Client: How does a nanobody grip a surface where positive charges sit beside greasy side chains? My target is a DNA-binding protein from Hyphomicrobiales.

Target: MKIQAEPPIDLVWGAAEIGKEINRKPRQTFHMLESGLLPARKVGNQWVAERGKLRAFFLGDGEQAA

Starting nanobody: QVQLQESGGGSVQAGGSLRLSCVASGSTSGIRLTDWYRQAPGKQRELVAGIMRDGSTNYGDFVKGRFTISRDNAKNTVYLQMDSLKPEDTAVYYCAAIVRLGPGVNKLYWGHGTQVTVSS

Co-folded model of the target and the binder:
Amino acid sequence: MKIQAEPPIDLVWGAAEIGKEINRKPRQTFHMLESGLLPARKVGNQWVAERGKLRAFFLGDGEQAA
Amino acid sequence: QVQLQESGGGSVQAGGSLRLSCVASGSTSGIRLTDWYRQAPGKQRELVAGIMRDGSTNYGDFVKGRFTISRDNAKNTVYLQMDSLKPEDTAVYYCAAIVRLGPGVNKLYWGHGTQVTVSS
Repeated sequence: MKIQAEPPIDLVWGAAEIGKEINRKPRQTFHMLESGLLPARKVGNQWVAERGKLRAFFLGDGEQAA
Repeated sequence: QVQLQESGGGSVQAGGSLRLSCVASGSTSGIRLTDWYRQAPGKQRELVAGIMRDGSTNYGDFVKGRFTISRDNAKNTVYLQMDSLKPEDTAVYYCAAIVRLGPGVNKLYWGHGTQVTVSS
């Protein structure tokens, strides 16, 4: 899914940098990205994610499956 | 839908050990990653350990070999063995799972948390 029509100014480029945002080492982050588990897209040879979406994905705590 | 239930928390003296369990129920076949996080009062939630479906593991730097994550697929249970506990490990520990619900569709589910208290 495309992020907004206007370019977001807060992108995180590369698996290692995405991993830093979620406190994960590069190898595991790359596995998650290749498995399609994170809100990220592959652009050319690089993974890119919006910082806000990464945080929202992980900060949606407190909800039980109900 | 997936429900996660933590157990095994409690109070121990510094240097002690605890084993946390996270039992998953519901539509568990889609679980791709299970994590343990912790949150101490006034601090941000931080990753303790994670285990992917393929068995690969990851640990927060503060763990330094003191904790071990493991999984029993027959029981839909992920364990966190915590050894050499320090007062700094005092926190609520949360289980979380990323579940693949369909092509390109993933959701993160959280447990309710279990308190770990380490006294000096």

Consultant: It needs polar partners for one patch and nonpolar cover for the other. Initially, binder D35 forms a salt bridge with target R24, while binder L33, M52, I98 and L108 share a hydrophobic patch comprising target M32, L37, F57 and F58. Numbering is sequential along each chain, and mutations are always in the binder. All structures and binding effects here are computed predictions, not experimental findings.

Client: Does L108->F in CDR3 enhance affinity, reduce it or leave it alone?

Consultant: It is predicted to enhance it greatly, and becomes the parent. Like leucine, phenylalanine rests against target F57 and F58, but its ring probably fits that aromatic pair better. Binder W110 also gains a hydrogen bond to the target F58 backbone, binder N106 reaches target F57, and binder D61 forms a salt bridge with target K25.

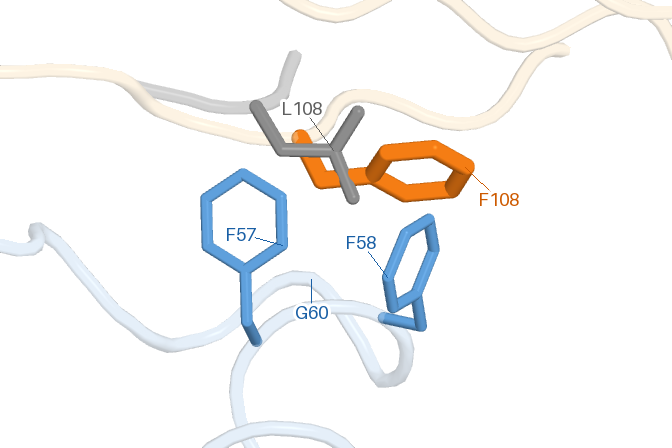
L108->F beside target F57, F58 and G60, with the old side chain gray, the new one orange and target residues blue. The close-ups each come from a single predicted structure, whose polar contacts are dashed; the text counts only contacts that most of the models share.

Client: Imagine a variant with R100->S and G104->N, both in CDR3. How does it compare?

Consultant: Its predicted affinity is lower, so the parent stays. The arginine only grazes target S35 and G36, and serine loses that touch. Position 104 has no lasting contact either way, so the contacts explain little.

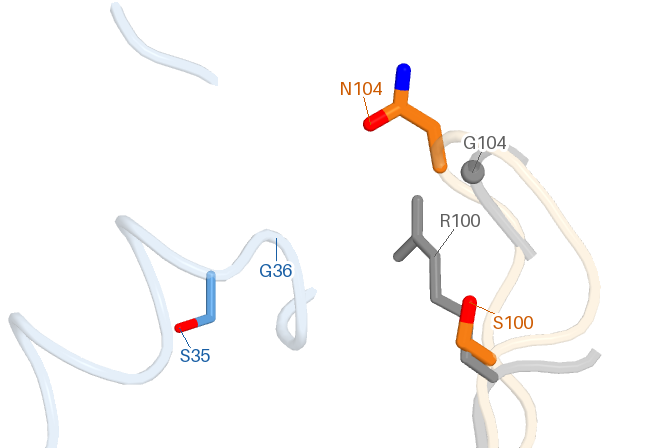
R100->S and G104->N, with target S35 and G36.

Client: Would R100->G with L101->V loosen the hold?

Consultant: Yes, greatly, in the model. Neither new residue engages the target, though binder R32 gains a hydrogen bond to the target S35 backbone. Both variants lacking the arginine suffer, hinting that it matters, but each carries a second mutation.

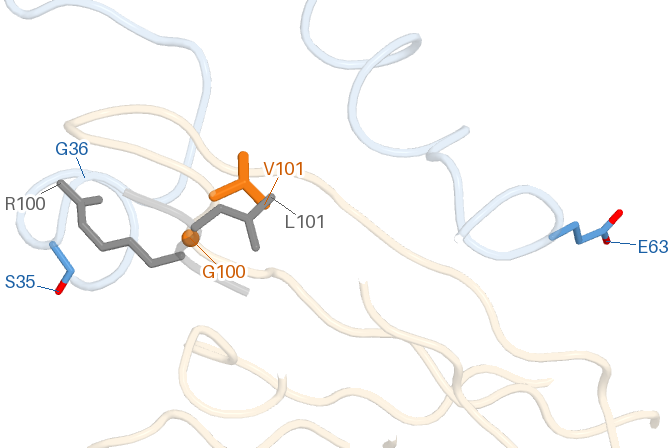
R100->G and L101->V, with target S35, G36 and E63.

Client: How would you categorise N106->Y in CDR3?

Consultant: As strongly affinity-reducing, by prediction. Asparagine hydrogen-bonds to the target G36 backbone and lies against target L37 and F57. With tyrosine, the complex cannot be placed reliably; the ring may be too large here.

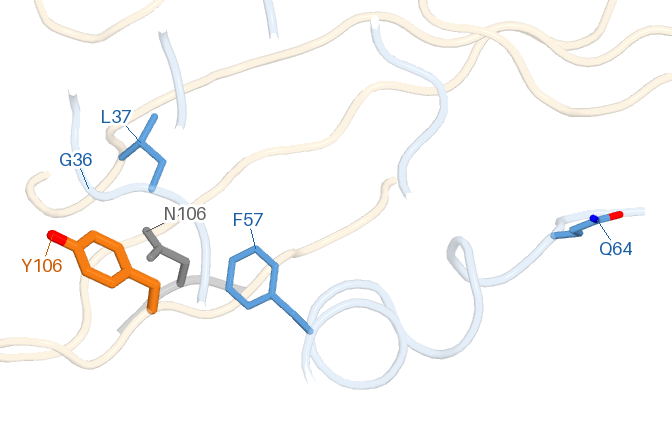
N106->Y near target G36, L37 and F57.

Client: Suppose CDR2 carries M52->W and T57->N. Where does affinity land?

Consultant: Below the parent's, computationally. Tryptophan keeps methionine's contacts with target H31 and M32 and adds target L37, while position 57 loses a faint touch on target Q28. Binder Y37 and W110 gain contacts, but binder D54 loses its hydrogen bond to target H31. The bulky ring may shift the loop, though neither mutation is isolated.

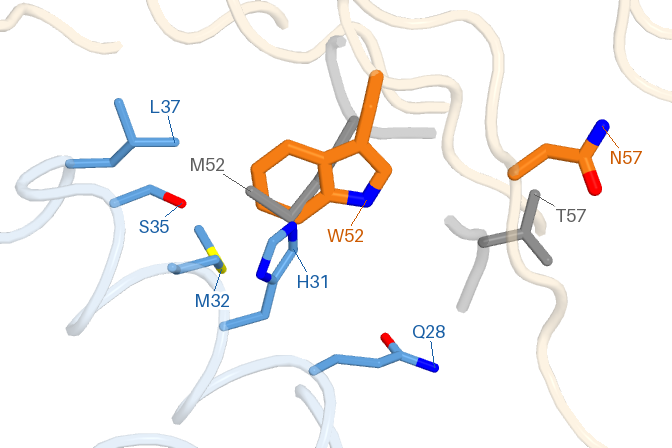
M52->W and T57->N, with target Q28, H31, M32 and L37.

Client: Do you expect I98->F with N106->R in CDR3 to weaken the grip?

Consultant: Yes, the predicted loss is large. Phenylalanine adds target M32 and F58 to isoleucine's partners, target L37 and F57. Arginine keeps the backbone bond to target G36 and reaches target L38 and P39. Yet binder D54 again loses its bond to target H31, so the extra contacts may reflect crowding.

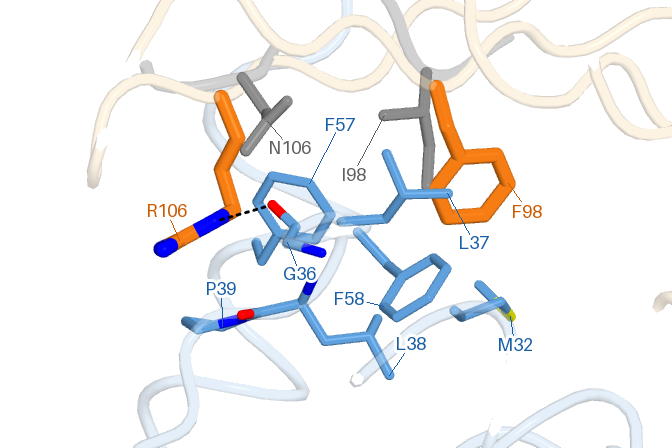
I98->F and N106->R, with target M32, G36, L37, F57 and F58.

Client: Which category fits T57->E with F108->Y?

Consultant: Affinity-enhancing, the model says, and this becomes the parent. Tyrosine preserves the ring contact with target F57 and F58, glutamate merely brushes target Q28 as threonine does, and binder L47 now meets target N23. Negative charge may suit this basic surface, but the contacts don't show which mutation helps.

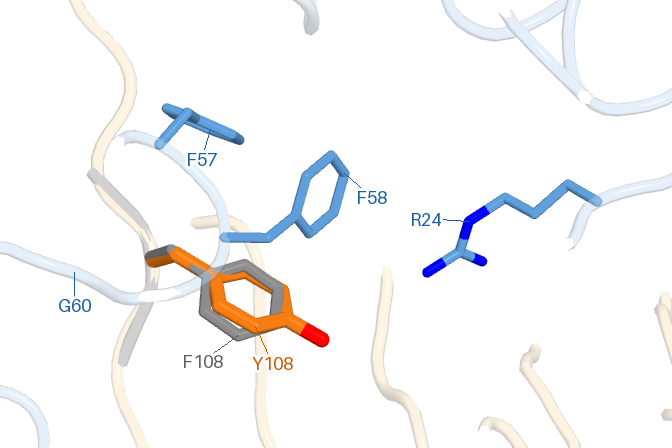
F108->Y near target R24, F57 and F58.

Client: Picture that parent with G50->T and S56->D in CDR2. How does it fare?

Consultant: Its predicted affinity is higher, and both mutations carry forward. Glycine and serine hardly reach the target. Threonine hydrogen-bonds to target R24 and Q28, while aspartate forms a salt bridge with target R27 and leans on target H31. Binder Y37 also bonds to target R24, though binder L47 and D54 each shed a contact. Both mutations plausibly satisfy polar groups, so they share the credit.

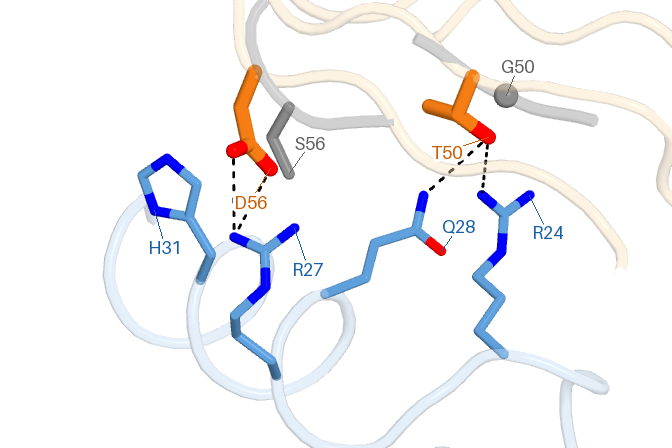
G50->T and S56->D, with target R24, R27, Q28 and H31.

Client: Would N58->H with N106->F slacken the hold?

Consultant: Yes, it is predicted to loosen. Histidine keeps asparagine's contact with target Q28 and adds a hydrogen bond to target R27. Phenylalanine stays against target L37 and F57 but cannot bond to the target G36 backbone. A ring at 106 is again suspect, though histidine may contribute.

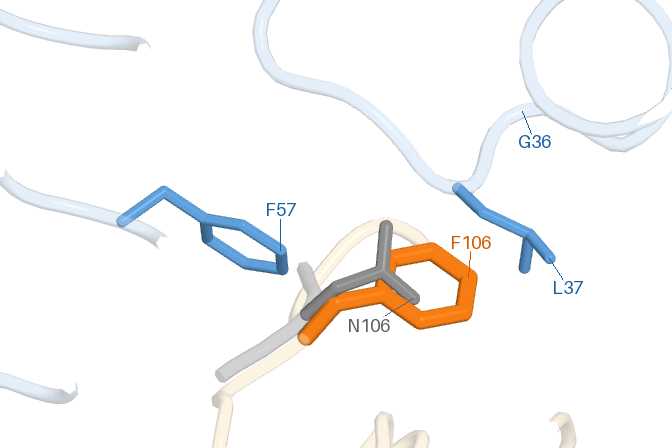
N106->F beside target G36, L37 and F57.

Client: How do you classify Y108->L?

Consultant: As sharply affinity-reducing in the prediction. Leucine still touches target F57 and F58, but binder W110 loses its bond to the target F58 backbone. This mirrors L108->F, suggesting that a ring here also helps seat the nearby framework.

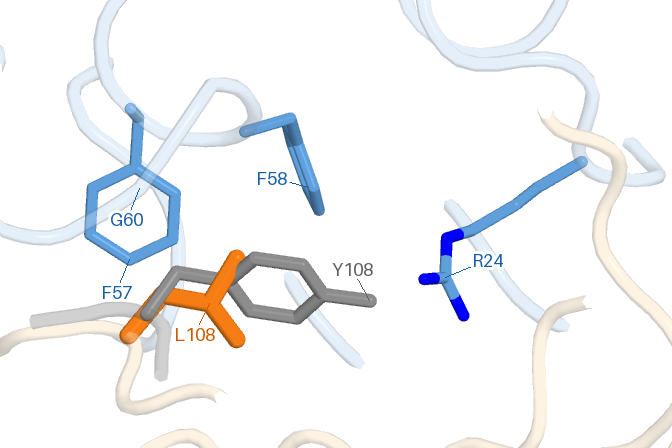
Y108->L beside target F57, F58 and G60.

Client: Take a variant differing only by N106->L. How does it compare?

Consultant: Its computed affinity is roughly unchanged, and the parent stays. Leucine gives up the bond to target G36 but keeps contact with target L37 and F57. That bond therefore seems replaceable, and size better explains the trouble with larger residues.

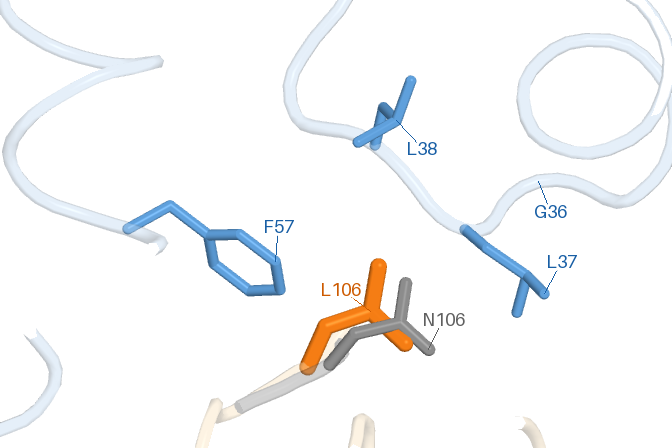
N106->L near target G36, L37 and F57.

Client: Does E57->P loosen the hold?

Consultant: No, the predicted hold is about the same, so glutamate stays. It only skims target R27 in this parent, and proline makes no lasting contact. Binder D54 and D56 lose contacts with target H31 at no evident cost, so those losses alone may not explain other setbacks.

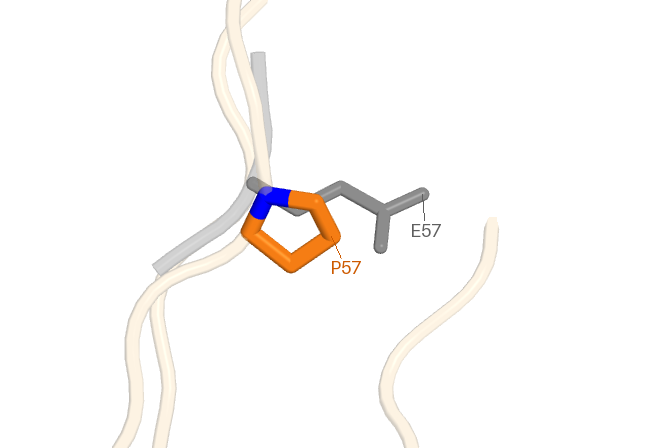
E57->P, with no target residue close enough to draw.

Client: What category does D35->G in CDR1 fall into?

Consultant: Strongly affinity-reducing, as modelled. Glycine removes the carboxylate that pairs with target R24, and no dependable binding arrangement emerges. That salt bridge probably anchors the interface.

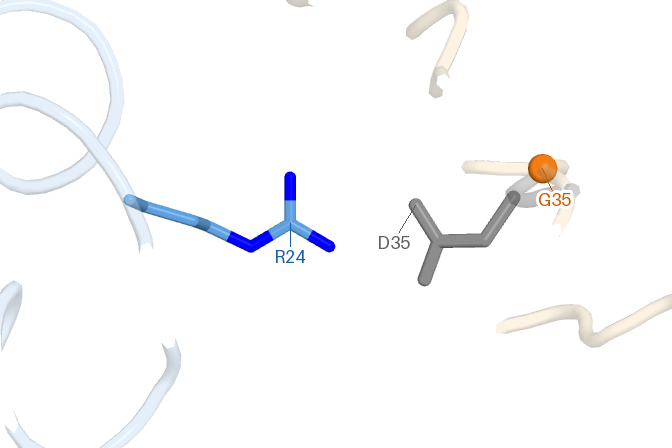
D35->G near target R24.

Client: Imagine L33->Y, also in CDR1. What happens to affinity?

Consultant: It is predicted to fall far below the parent's. Leucine touches only target M32; tyrosine also reaches target Q28, H31 and L37, hydrogen-bonding to that histidine. But binder M52 loses target M32, and binder D54 and D56 lose target H31. The ring appears to displace its neighbours.

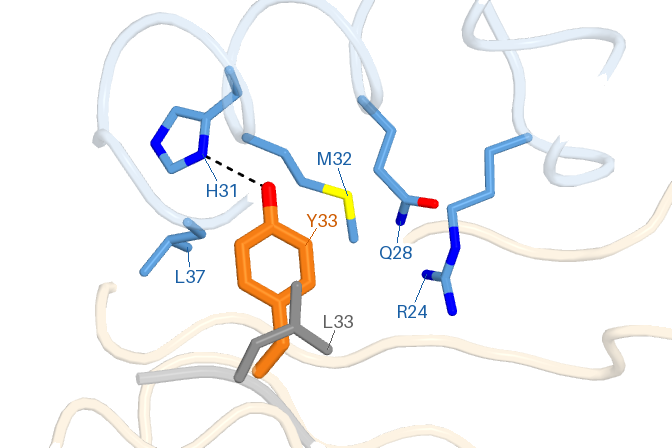
L33->Y among target Q28, H31, M32 and L37.

Client: Would D35->W weaken the grip?

Consultant: Yes, severely, by prediction. Tryptophan cannot replace the salt bridge to target R24, and the model finds no trustworthy placement. Since tiny glycine fares badly too, lost charge is a likelier common cause than bulk.

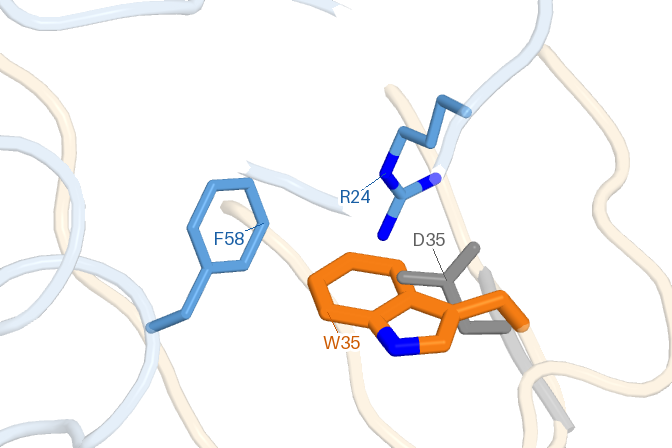
D35->W laid onto the parent's pose, near target R24 and F58.

Client: Where do you place D35->I with D54->S?

Consultant: Among the strongly affinity-reducing variants, computationally. The parent's aspartates engage target R24 and H31 respectively, and without them the binding position is uncertain. Losing the first could suffice, so this says little about position 54.

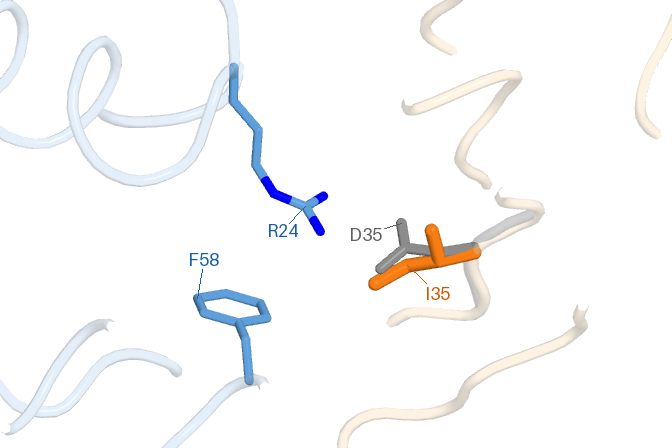
D35->I laid onto the parent's pose, near target R24 and F58.

Client: Consider K107->E with Y108->S in CDR3. How does that compare?

Consultant: Its expected affinity is far lower, with no reliable structure for the complex. Lysine forms a salt bridge with target D61, which glutamate would presumably repel, and serine lacks the ring that meets target F57 and F58. Either could be responsible.

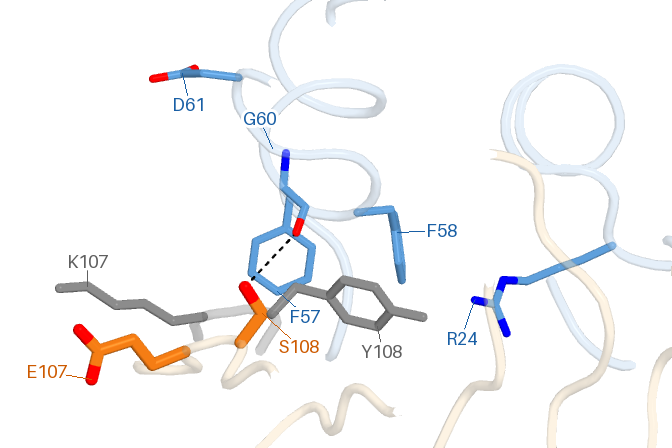
K107->E and Y108->S, with target F57, F58 and D61.

Client: Which design comes out best overall?

Consultant: The one carrying G50->T, S56->D, T57->E and L108->Y. It is predicted to bind far better than the start, with a confidently modelled interface.

Final nanobody: QVQLQESGGGSVQAGGSLRLSCVASGSTSGIRLTDWYRQAPGKQRELVATIMRDGDENYGDFVKGRFTISRDNAKNTVYLQMDSLKPEDTAVYYCAAIVRLGPGVNKYYWGHGTQVTVSS

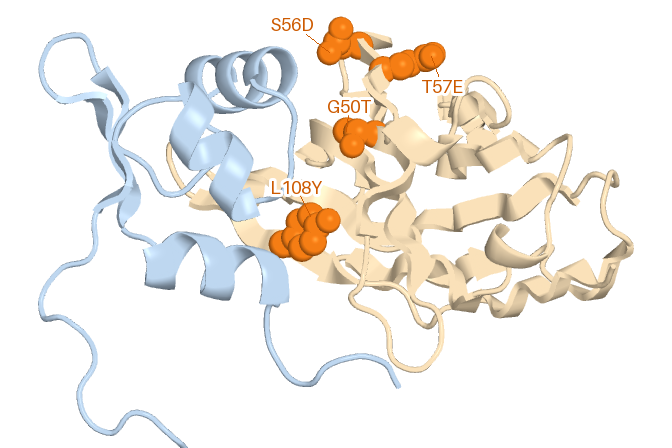
The final complex, with the target pale blue, the binder pale orange and side chains that differ from the start as orange spheres.

Client: So what does this target want from a binder?

Consultant: The predictions favor aspartate at binder position 35 for target R24, and an aromatic ring at 108 for target F57 and F58. They favor threonine at 50 together with aspartate at 56, serving target R24, Q28 and R27. Against the hydrophobic patch, they prefer moderate size: leucine at binder 33, asparagine or leucine at 106 and, less certainly, methionine at 52 and isoleucine at 98. Keeping binder R100 and K107 looks prudent, while position 57 seems tolerant. Avoid removing the charge at binder 35, shrinking 108, or putting rings at 33 and 106, since added contacts can accompany weaker predicted binding.